# Fitting a helical minibinder to the strands of a DUF3833 protein

The target, a DUF3833 family protein from Alphaproteobacteria, offers a sheet whose greasy and aromatic side chains are interspersed with polar groups and bordered by lysines. A binder has to cover the nonpolar surface while leaving the polar groups either a partner or access to water.

Target sequence: MINKLGKFKDLKFEKFFEGEVIAKGNLIVFYPNKTIKNLYVVFKGVFKNNKLKLIEKYIENEKETIRNWSFEKQSNNYFIGTENNVKGKIIVRINKNHLKMKYYFKLLIWKFSITVLVNDHMFLINDNEIVNTTYVSKFGINLAKVVLLYKKKS

Starting binder, 76 residues: VTKKEFKKELKKFKKKSKDDEEASEGLEMVESLFDVVYNGGITVESIIRLLALVVSENDGISDDAKKKILKFLDDV

In silico complex, binder last:
Amino acid sequence: MINKLGKFKDLKFEKFFEGEVIAKGNLIVFYPNKTIKNLYVVFKGVFKNNKLKLIEKYIENEKETIRNWSFEKQSNNYFIGTENNVKGKIIVRINKNHLKMKYYFKLLIWKFSITVLVNDHMFLINDNEIVNTTYVSKFGINLAKVVLLYKKKS
Amino acid sequence: VTKKEFKKELKKFKKKSKDDEEASEGLEMVESLFDVVYNGGITVESIIRLLALVVSENDGISDDAKKKILKFLDDV
């Protein structure tokens, strides 16, 4: 039983991501063999007209990957998102310091495209830092997880 | 609790949990998250509170595994 939840500030999604955010951590792949890779990710966000546009950049296998996320604010606790590799829409829910979103994502693995379920959680731990945990699964089997510490720069 | 003490207790609990696949997966997340956040300069006490929150909200961990891990975090 958890009765030790500390007091964390409410997460304001568009405010945290407006400007530059740098995330560092690990990708842990479970299949076919356990592999751990370091991650360094840069986000740049702009919030205009109730829409947060996030440009995500990271380097994988000596190649720069850029992803363009768009999240439309419905309320302080509810956003609807899109990204080119996401199937359908992303429903973003926020409760206090906790943001969650679950979506189907097309991964390119070697020559093959597979659709995976991404279960993504963010926890604001102070004004400038978010902890992000992500599970990637298919057919109910966890294929990988990501753990990132986000630091707001601006 | 210090980083050294936490890591020691976590290692013991991981060994104890080797035969419970769901608990073992959850404990690997706990370990990875601790390492990332501690290296980012967050205090151990704050990390333990964060770990409890992250585990409790994790859809990928069974309720039984959550209870075991949350008890560990509470007892540390």
């Amino acid at each position: 039983m958890i009765n030790k939840l500390g007091k964390f500030k409410d997460l304001k999604f568009e405010k945290f991501f407006e400007g530059e955010v740098i995330a560092k951590g690990n990708l842990i792949v479970f299949y076919p063999n356990k592999t751990i890779k370091n991650l360094y990710v840069v986000f740049k966000g702009v919030f205009k007209n109730n829409k947060l546009k996030l440009i995500e950049k990271y380097i994988e296998n000596e190649k720069e990957t850029i992803r363009n996320w768009s999240f439309e604010k419905q309320s302080n606790n509810y956003f609807i998102g899109t990204e080119n590799n996401v199937k359908g829409k992303i429903i973003v829910r926020i409760n206090k310091n906790h943001l969650k979103m679950k979506y189907y994502f097309k991964l390119l693995i070697w020559k093959f495209s597979i659709t995976v379920l991404v279960n993504d959680h963010m926890f604001l731990i102070n004004d400038n830092e978010i902890v992000n945990t992500t599970y990637v699964s298919k057919f109910g089997i966890n294929l990988a997880k990501v753990v990132l510490l986000y630091k707001k720069k601006s | 609790v210090t980083k050294k003490e936490f890591k020691k207790e976590l290692k013991k609990f991981k060994k104890k949990s080797k035969d419970d696949e769901e608990a073992s997966e959850g404990l690997e997340m706990v370990e990875s998250l601790f390492d990332v956040v501690y290296n980012g300069g967050i205090t151990v006490e704050s990390i333990i509170r964060l770990l409890a929150l992250v585990v409790s909200e994790n859809d990928g961990i069974s309720d039984d595994a959550k209870k075991k891990i949350l008890k560990f975090l509470d007892d540390v």

All structures and outcomes here come from computation, with nothing measured at the bench. Each trial mutates the parent sequence, meaning the best binder so far, and is compared with it.

## Helices 2 and 3 against the sheet

How does Leu53→Phe, in helix 3, change affinity for the target? It is predicted to lower it. Leucine nestles against the target's Leu5, Phe8 and Phe123, whereas the mutant cannot be placed on the target with confidence. The ring may be too bulky, but there is no reliable structure to show it.

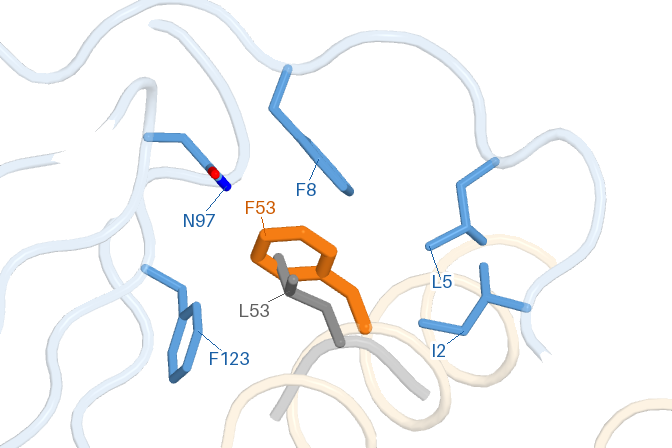
Leu53→Phe near target Leu5, Phe8 and Phe123, with the old side chain gray, the new one orange and target residues blue. Throughout, dashed lines are the polar contacts of just the one model drawn; the text counts only contacts that most of the models share.

True or false: with Ser32→Phe in helix 2, the binder no longer holds the target as well as its parent. True, predicted binding weakens. Serine only grazes the target's Ile28, Lys145 and Val147. With phenylalanine the binding arrangement becomes uncertain, so a poor fit for the rigid ring is only a guess.

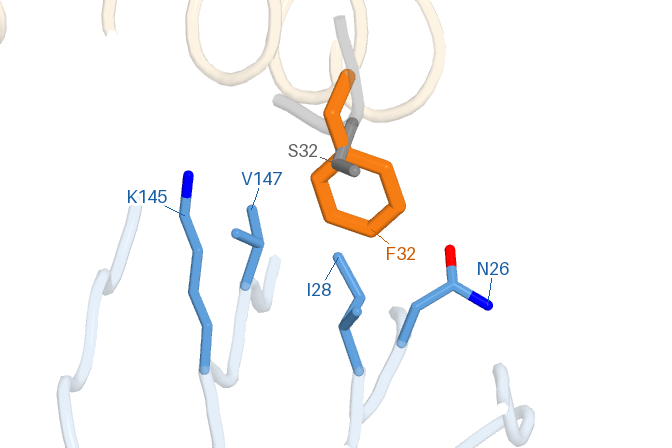
Ser32→Phe near target Asn26, Ile28, Lys145 and Val147.

Suppose Glu57→Val were present in helix 3. Would the binder be poorer? No, it is expected to be about as good. Both side chains rest on the target's His98 and Phe123, suggesting that the charge matters little. Binder Leu53 loses touch with target Leu5, and binder Asp59 gives up its hydrogen bond to target Asn119, at no evident cost.

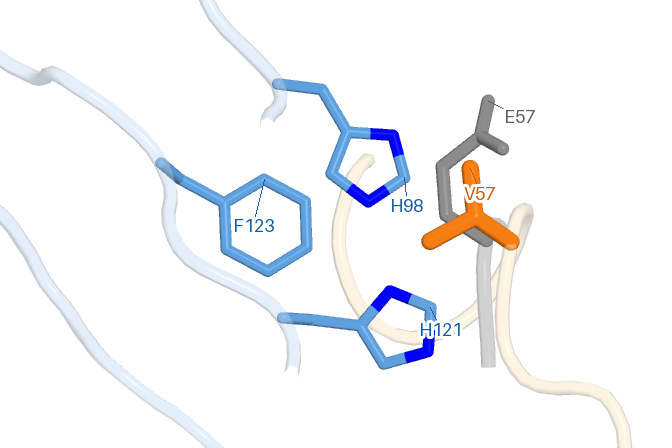
Glu57→Val beside target His98, His121 and Phe123.

## Helix 2 along the strands

What does Glu25→Met do to affinity? It is predicted to raise it, and the mutant becomes the parent sequence. Both residues merely brush the target's Tyr135 and Asn142, so the benefit may be indirect. Binder Met29 gains contact with target Val147, while binder Arg49 replaces Leu53 against target Leu5 and hydrogen-bonds to its backbone.

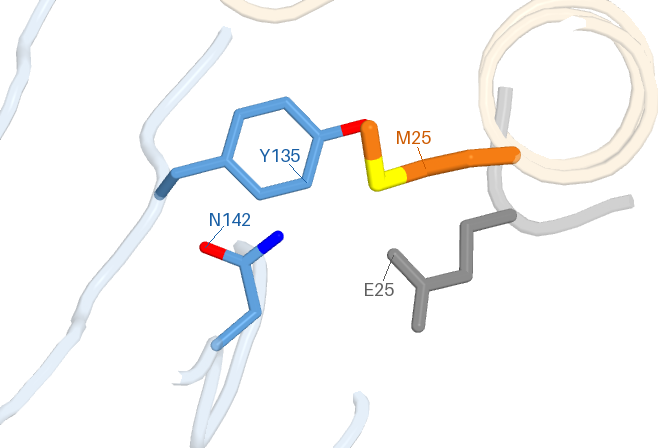
Glu25→Met near target Tyr135 and Asn142.

Is it true that Leu33→Ile weakens the binder's hold? No, predicted binding is far stronger, and the mutation is kept. Leucine touches the target's Val131, Thr133 and Val147, and isoleucine only the latter two. Binder Arg49 also loses its hydrogen bond to the target backbone. These contacts do not explain the gain.

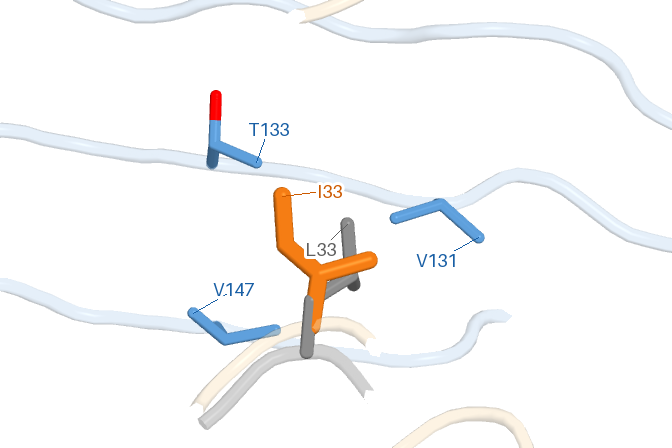
Leu33→Ile facing target Val131, Thr133 and Val147.

Suppose the parent carried Val37→Ile. Would it bind more poorly? Yes, far more poorly, by prediction. Either residue lies against the target's Val131, so the extra carbon finds no new partner. Its placement may be awkward, although no changed contact accounts for the drop.

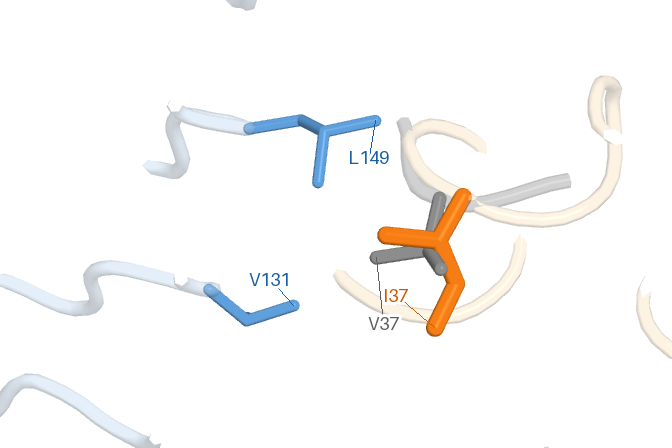
Val37→Ile beside target Val131 and Leu149.

How does Ile33→Asn affect affinity? It is predicted to lower it sharply. Asparagine keeps the contact with target Val147 and trades packing on target Thr133 for a hydrogen bond. That single bond may not repay the cost of stripping water from the amide.

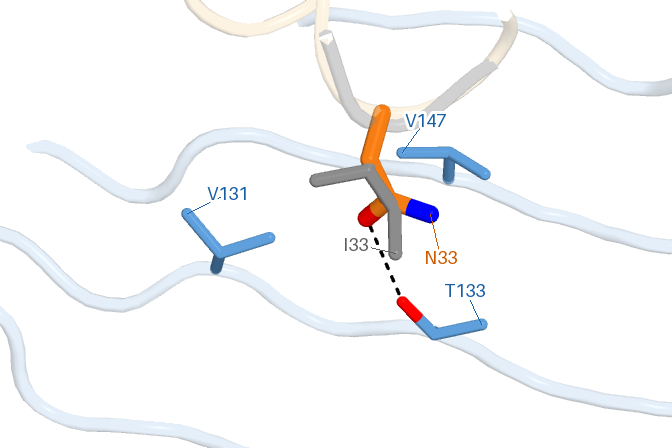
Ile33→Asn facing target Val131, Thr133 and Val147.

True or false: Ile33→Ser leaves the binder worse than its parent. False, modelled binding is about the same, and isoleucine stays. Serine hardly reaches the target's Thr133 and Val147, and binder Ser32 loses a hydrogen bond to target Lys145. However, binder Val54 and Asn58 gain contacts with target Thr133 and Tyr135, respectively, which may compensate. This position evidently follows no simple rule of greasiness.

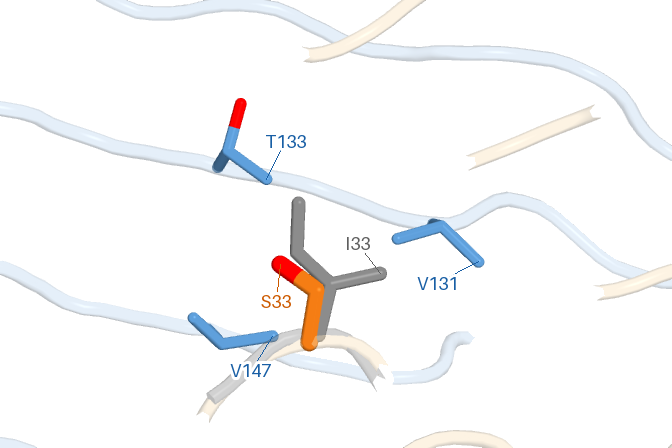
Ile33→Ser facing target Val131, Thr133 and Val147.

If Ser32→Met were present, would the binder be poorer? No, it is predicted to be better, and the mutation is carried forward. In place of serine's hydrogen bond to target Lys145, methionine spreads across two target strands, touching Asn26, Leu27, Ile28, Lys145, Val146 and Val147. Its flexible chain plausibly fits where phenylalanine struggled. Binder Val36 also reaches target Asn26, while binder Glu28 loses a backbone hydrogen bond to target Lys145.

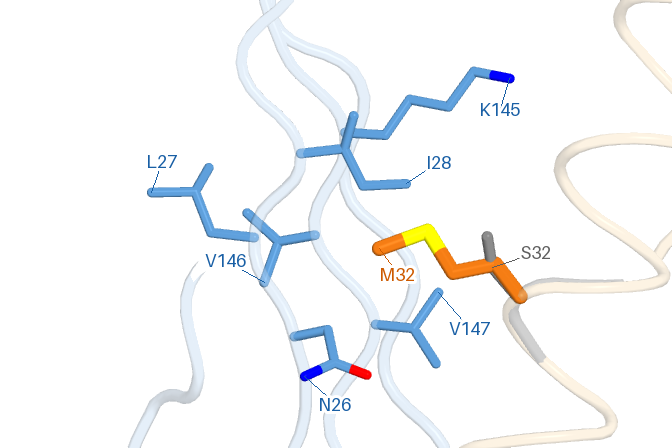
Ser32→Met with target Asn26, Leu27, Ile28, Lys145, Val146 and Val147.

## The rim of the interface

How does Met25→Trp, in helix 2, change affinity? The prediction is that it falls. Tryptophan preserves methionine's backbone hydrogen bond to target Lys145 and adds packing against target Phe30, Tyr135, Asn142 and Lys145. The wider contact brings no benefit, perhaps because the large ring is hard to accommodate.

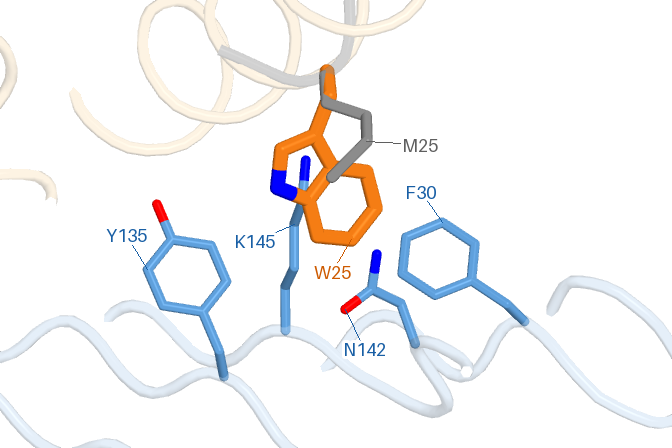
Met25→Trp among target Phe30, Tyr135, Asn142 and Lys145.

True or false: Asp59→Glu, in the loop after helix 3, weakens binding. False, predicted binding is essentially unchanged, and aspartate stays. The longer acid exchanges a hydrogen bond with target Asn119 for a salt bridge with target Lys100, apparently an even trade.

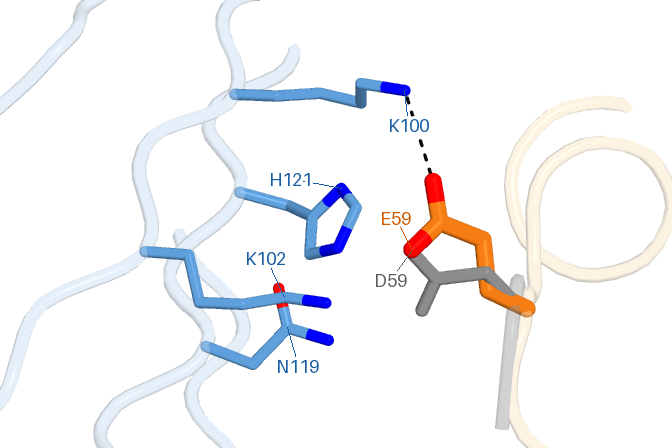
Asp59→Glu near target Lys100, Lys102, Asn119 and His121.

Suppose helix 2 carried Glu28→Asp. Would binding suffer? No, it is expected to stay level, and the parent is retained. Both acids make only glancing contact with target Lys145, so shortening the chain probably sacrifices little. Binder Val36 picks up target Leu148, while binder Asp59 loses its bond to target Asn119.

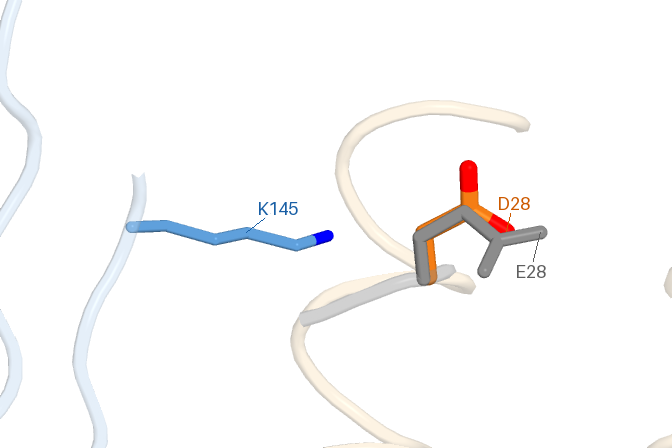
Glu28→Asp near target Lys145.

What does Met25→Gln do to affinity? It is predicted to leave it much the same, so methionine remains. Glutamine keeps the backbone hydrogen bond to target Lys145 and adds a hydrogen bond to target Asn142, while binder Glu28 meets target Phe30. Set beside glutamate and tryptophan, this suggests a preference for a flexible, uncharged side chain.

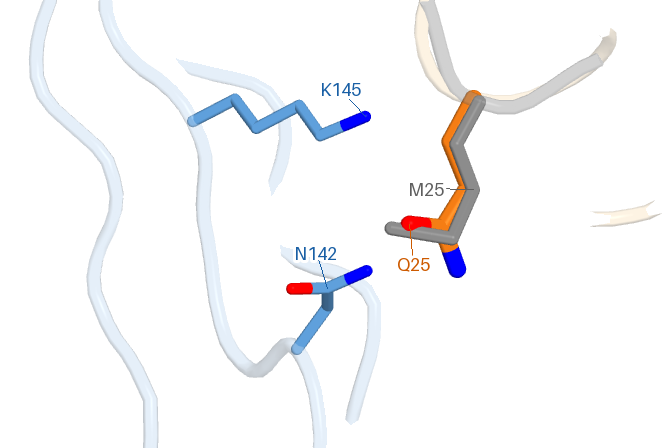
Met25→Gln beside target Asn142 and Lys145.

## Helix 3 and its surroundings

Is it true that Val54→Asp makes the binder worse? Yes, predicted binding is much weaker. Like valine, aspartate lies against target Phe123, and it adds a hydrogen bond to target Thr133, but binder Glu57 loses contact with that phenylalanine. Burying a negative charge beside the ring probably costs more than the bond returns.

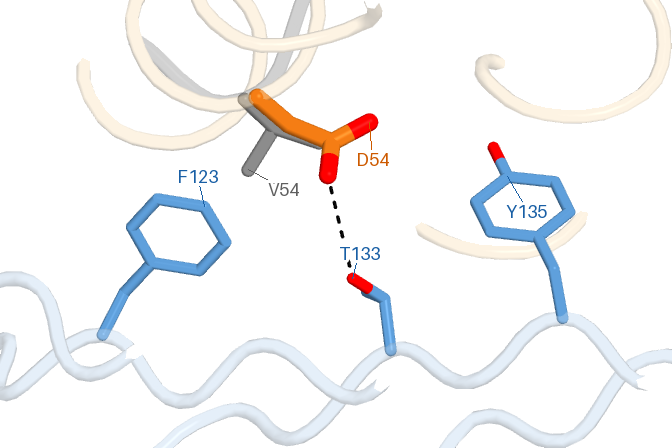
Val54→Asp near target Phe123, Thr133 and Tyr135.

Suppose Arg49→Ala were present. Would the binder be poorer? Yes, it is predicted to be far poorer. Arginine lies along the target's Lys7 and Phe8, while alanine touches only target Lys4, so the long side chain seems important for covering this loop. Binder Val36 gains target Leu148, and binder Asp59 loses its bond to target Asn119.

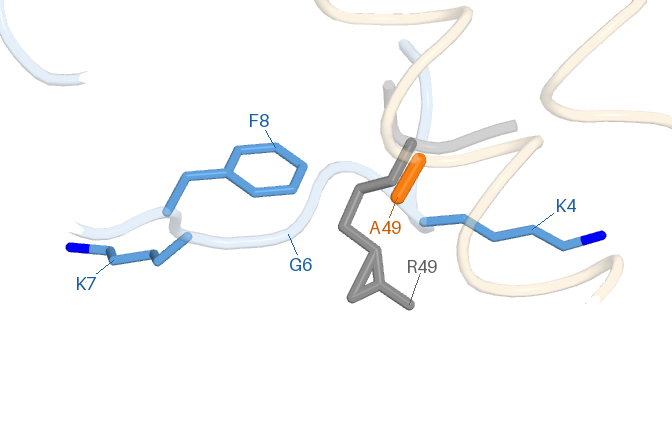
Arg49→Ala beside target Lys4, Gly6, Lys7 and Phe8.

How do Val37→Leu, Leu50→Ile, Leu53→Asn and Asn58→Asp together change affinity? They are predicted to raise it, and all four enter the parent sequence. On helix 2, Leu37 keeps target Val131 and adds Leu149, which isoleucine did not pack against. On helix 3, Ile50 retains target Ile125 but swaps Phe123 and Val131 for Phe8.

Binder Asn53 leaves target Leu5, stays on Phe8 and Phe123, and hydrogen-bonds to Asn97, giving its amide a partner. In the loop, binder Asp58 loses asparagine's hydrogen bond to target Tyr135. Binder Val36 also gains target Leu148, and binder Ile42 leaves target Ile125. No single mutation can be credited.

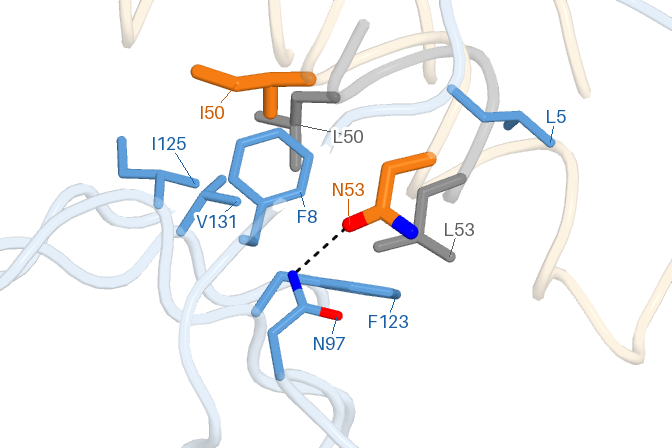
Leu53→Asn and Leu50→Ile among target Leu5, Phe8, Asn97, Phe123, Ile125 and Val131.

True or false: with Gly40→Met, Glu57→Gln, Asp59→Ser and Leu73→Tyr, the binder falls behind its parent. True, predicted binding weakens, and none is kept. Met40, on helix 2, touches target Lys24 and Leu149 but loses glycine's backbone hydrogen bond to target Lys151. Gln57 stays on target His98 and Phe123 and adds a hydrogen bond to Asn97. Ser59 drops the bond to target Asn119 and only skims His121.

On helix 4, Tyr73 reaches target Leu5, where leucine just grazed Ile2. Binder Met25 gains target Asn142, but binder Val36 and Asn53 lose target Leu148 and Phe123, respectively. The lost contacts may outweigh the new ones, though the blame cannot be apportioned.

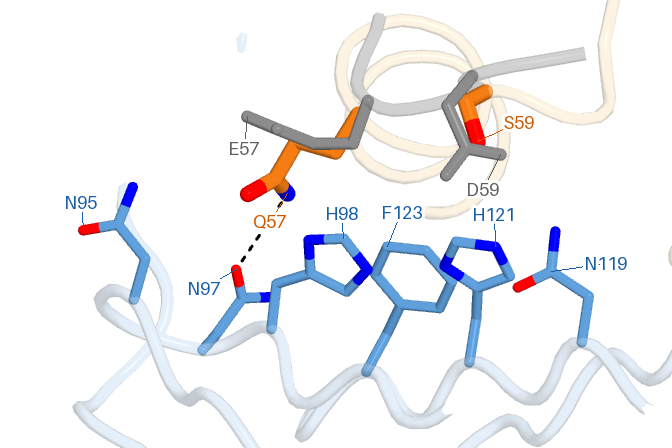
Glu57→Gln and Asp59→Ser near target Asn95, Asn97, His98, Asn119, His121 and Phe123.

## What this target wants

The best design carries Glu25→Met, Ser32→Met, Leu33→Ile, Val37→Leu, Leu50→Ile, Leu53→Asn and Asn58→Asp. It is predicted to bind far better than the starting binder, with a confidently modelled interface.

Final sequence: VTKKEFKKELKKFKKKSKDDEEASMGLEMVEMIFDVLYNGGITVESIIRILANVVSEDDGISDDAKKKILKFLDDV

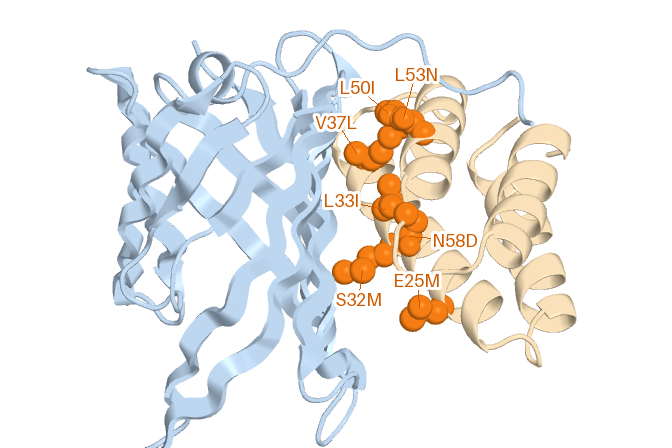
The final complex, with the target pale blue, the binder pale orange and side chains that differ from the start as orange spheres.

On binder helix 2, the predictions favor a largely nonpolar face made of Met29, Met32, Ile33, Val36 and Leu37, covering the target strands around Asn26, Thr133, Val147 and Leu149. Position 32 suits a long, flexible chain, position 33 isoleucine (with serine tolerated), and position 25 methionine or glutamine.

On binder helix 3, they favor the long Arg49 against target Phe8 and the nonpolar Val54 against target Phe123. Ile50 and Asn53 serve this same aromatic patch, but like Leu37 they are supported only as part of a group. At the rim, binder positions 28, 57 and 59 each tolerate some change.

The predictions argue against bulky rings at binder positions 25, 32 and 53, asparagine at 33, isoleucine at 37, alanine at 49 and aspartate at 54. They also give no reason to prize an extra contact or hydrogen bond unless the side chain suits its surroundings.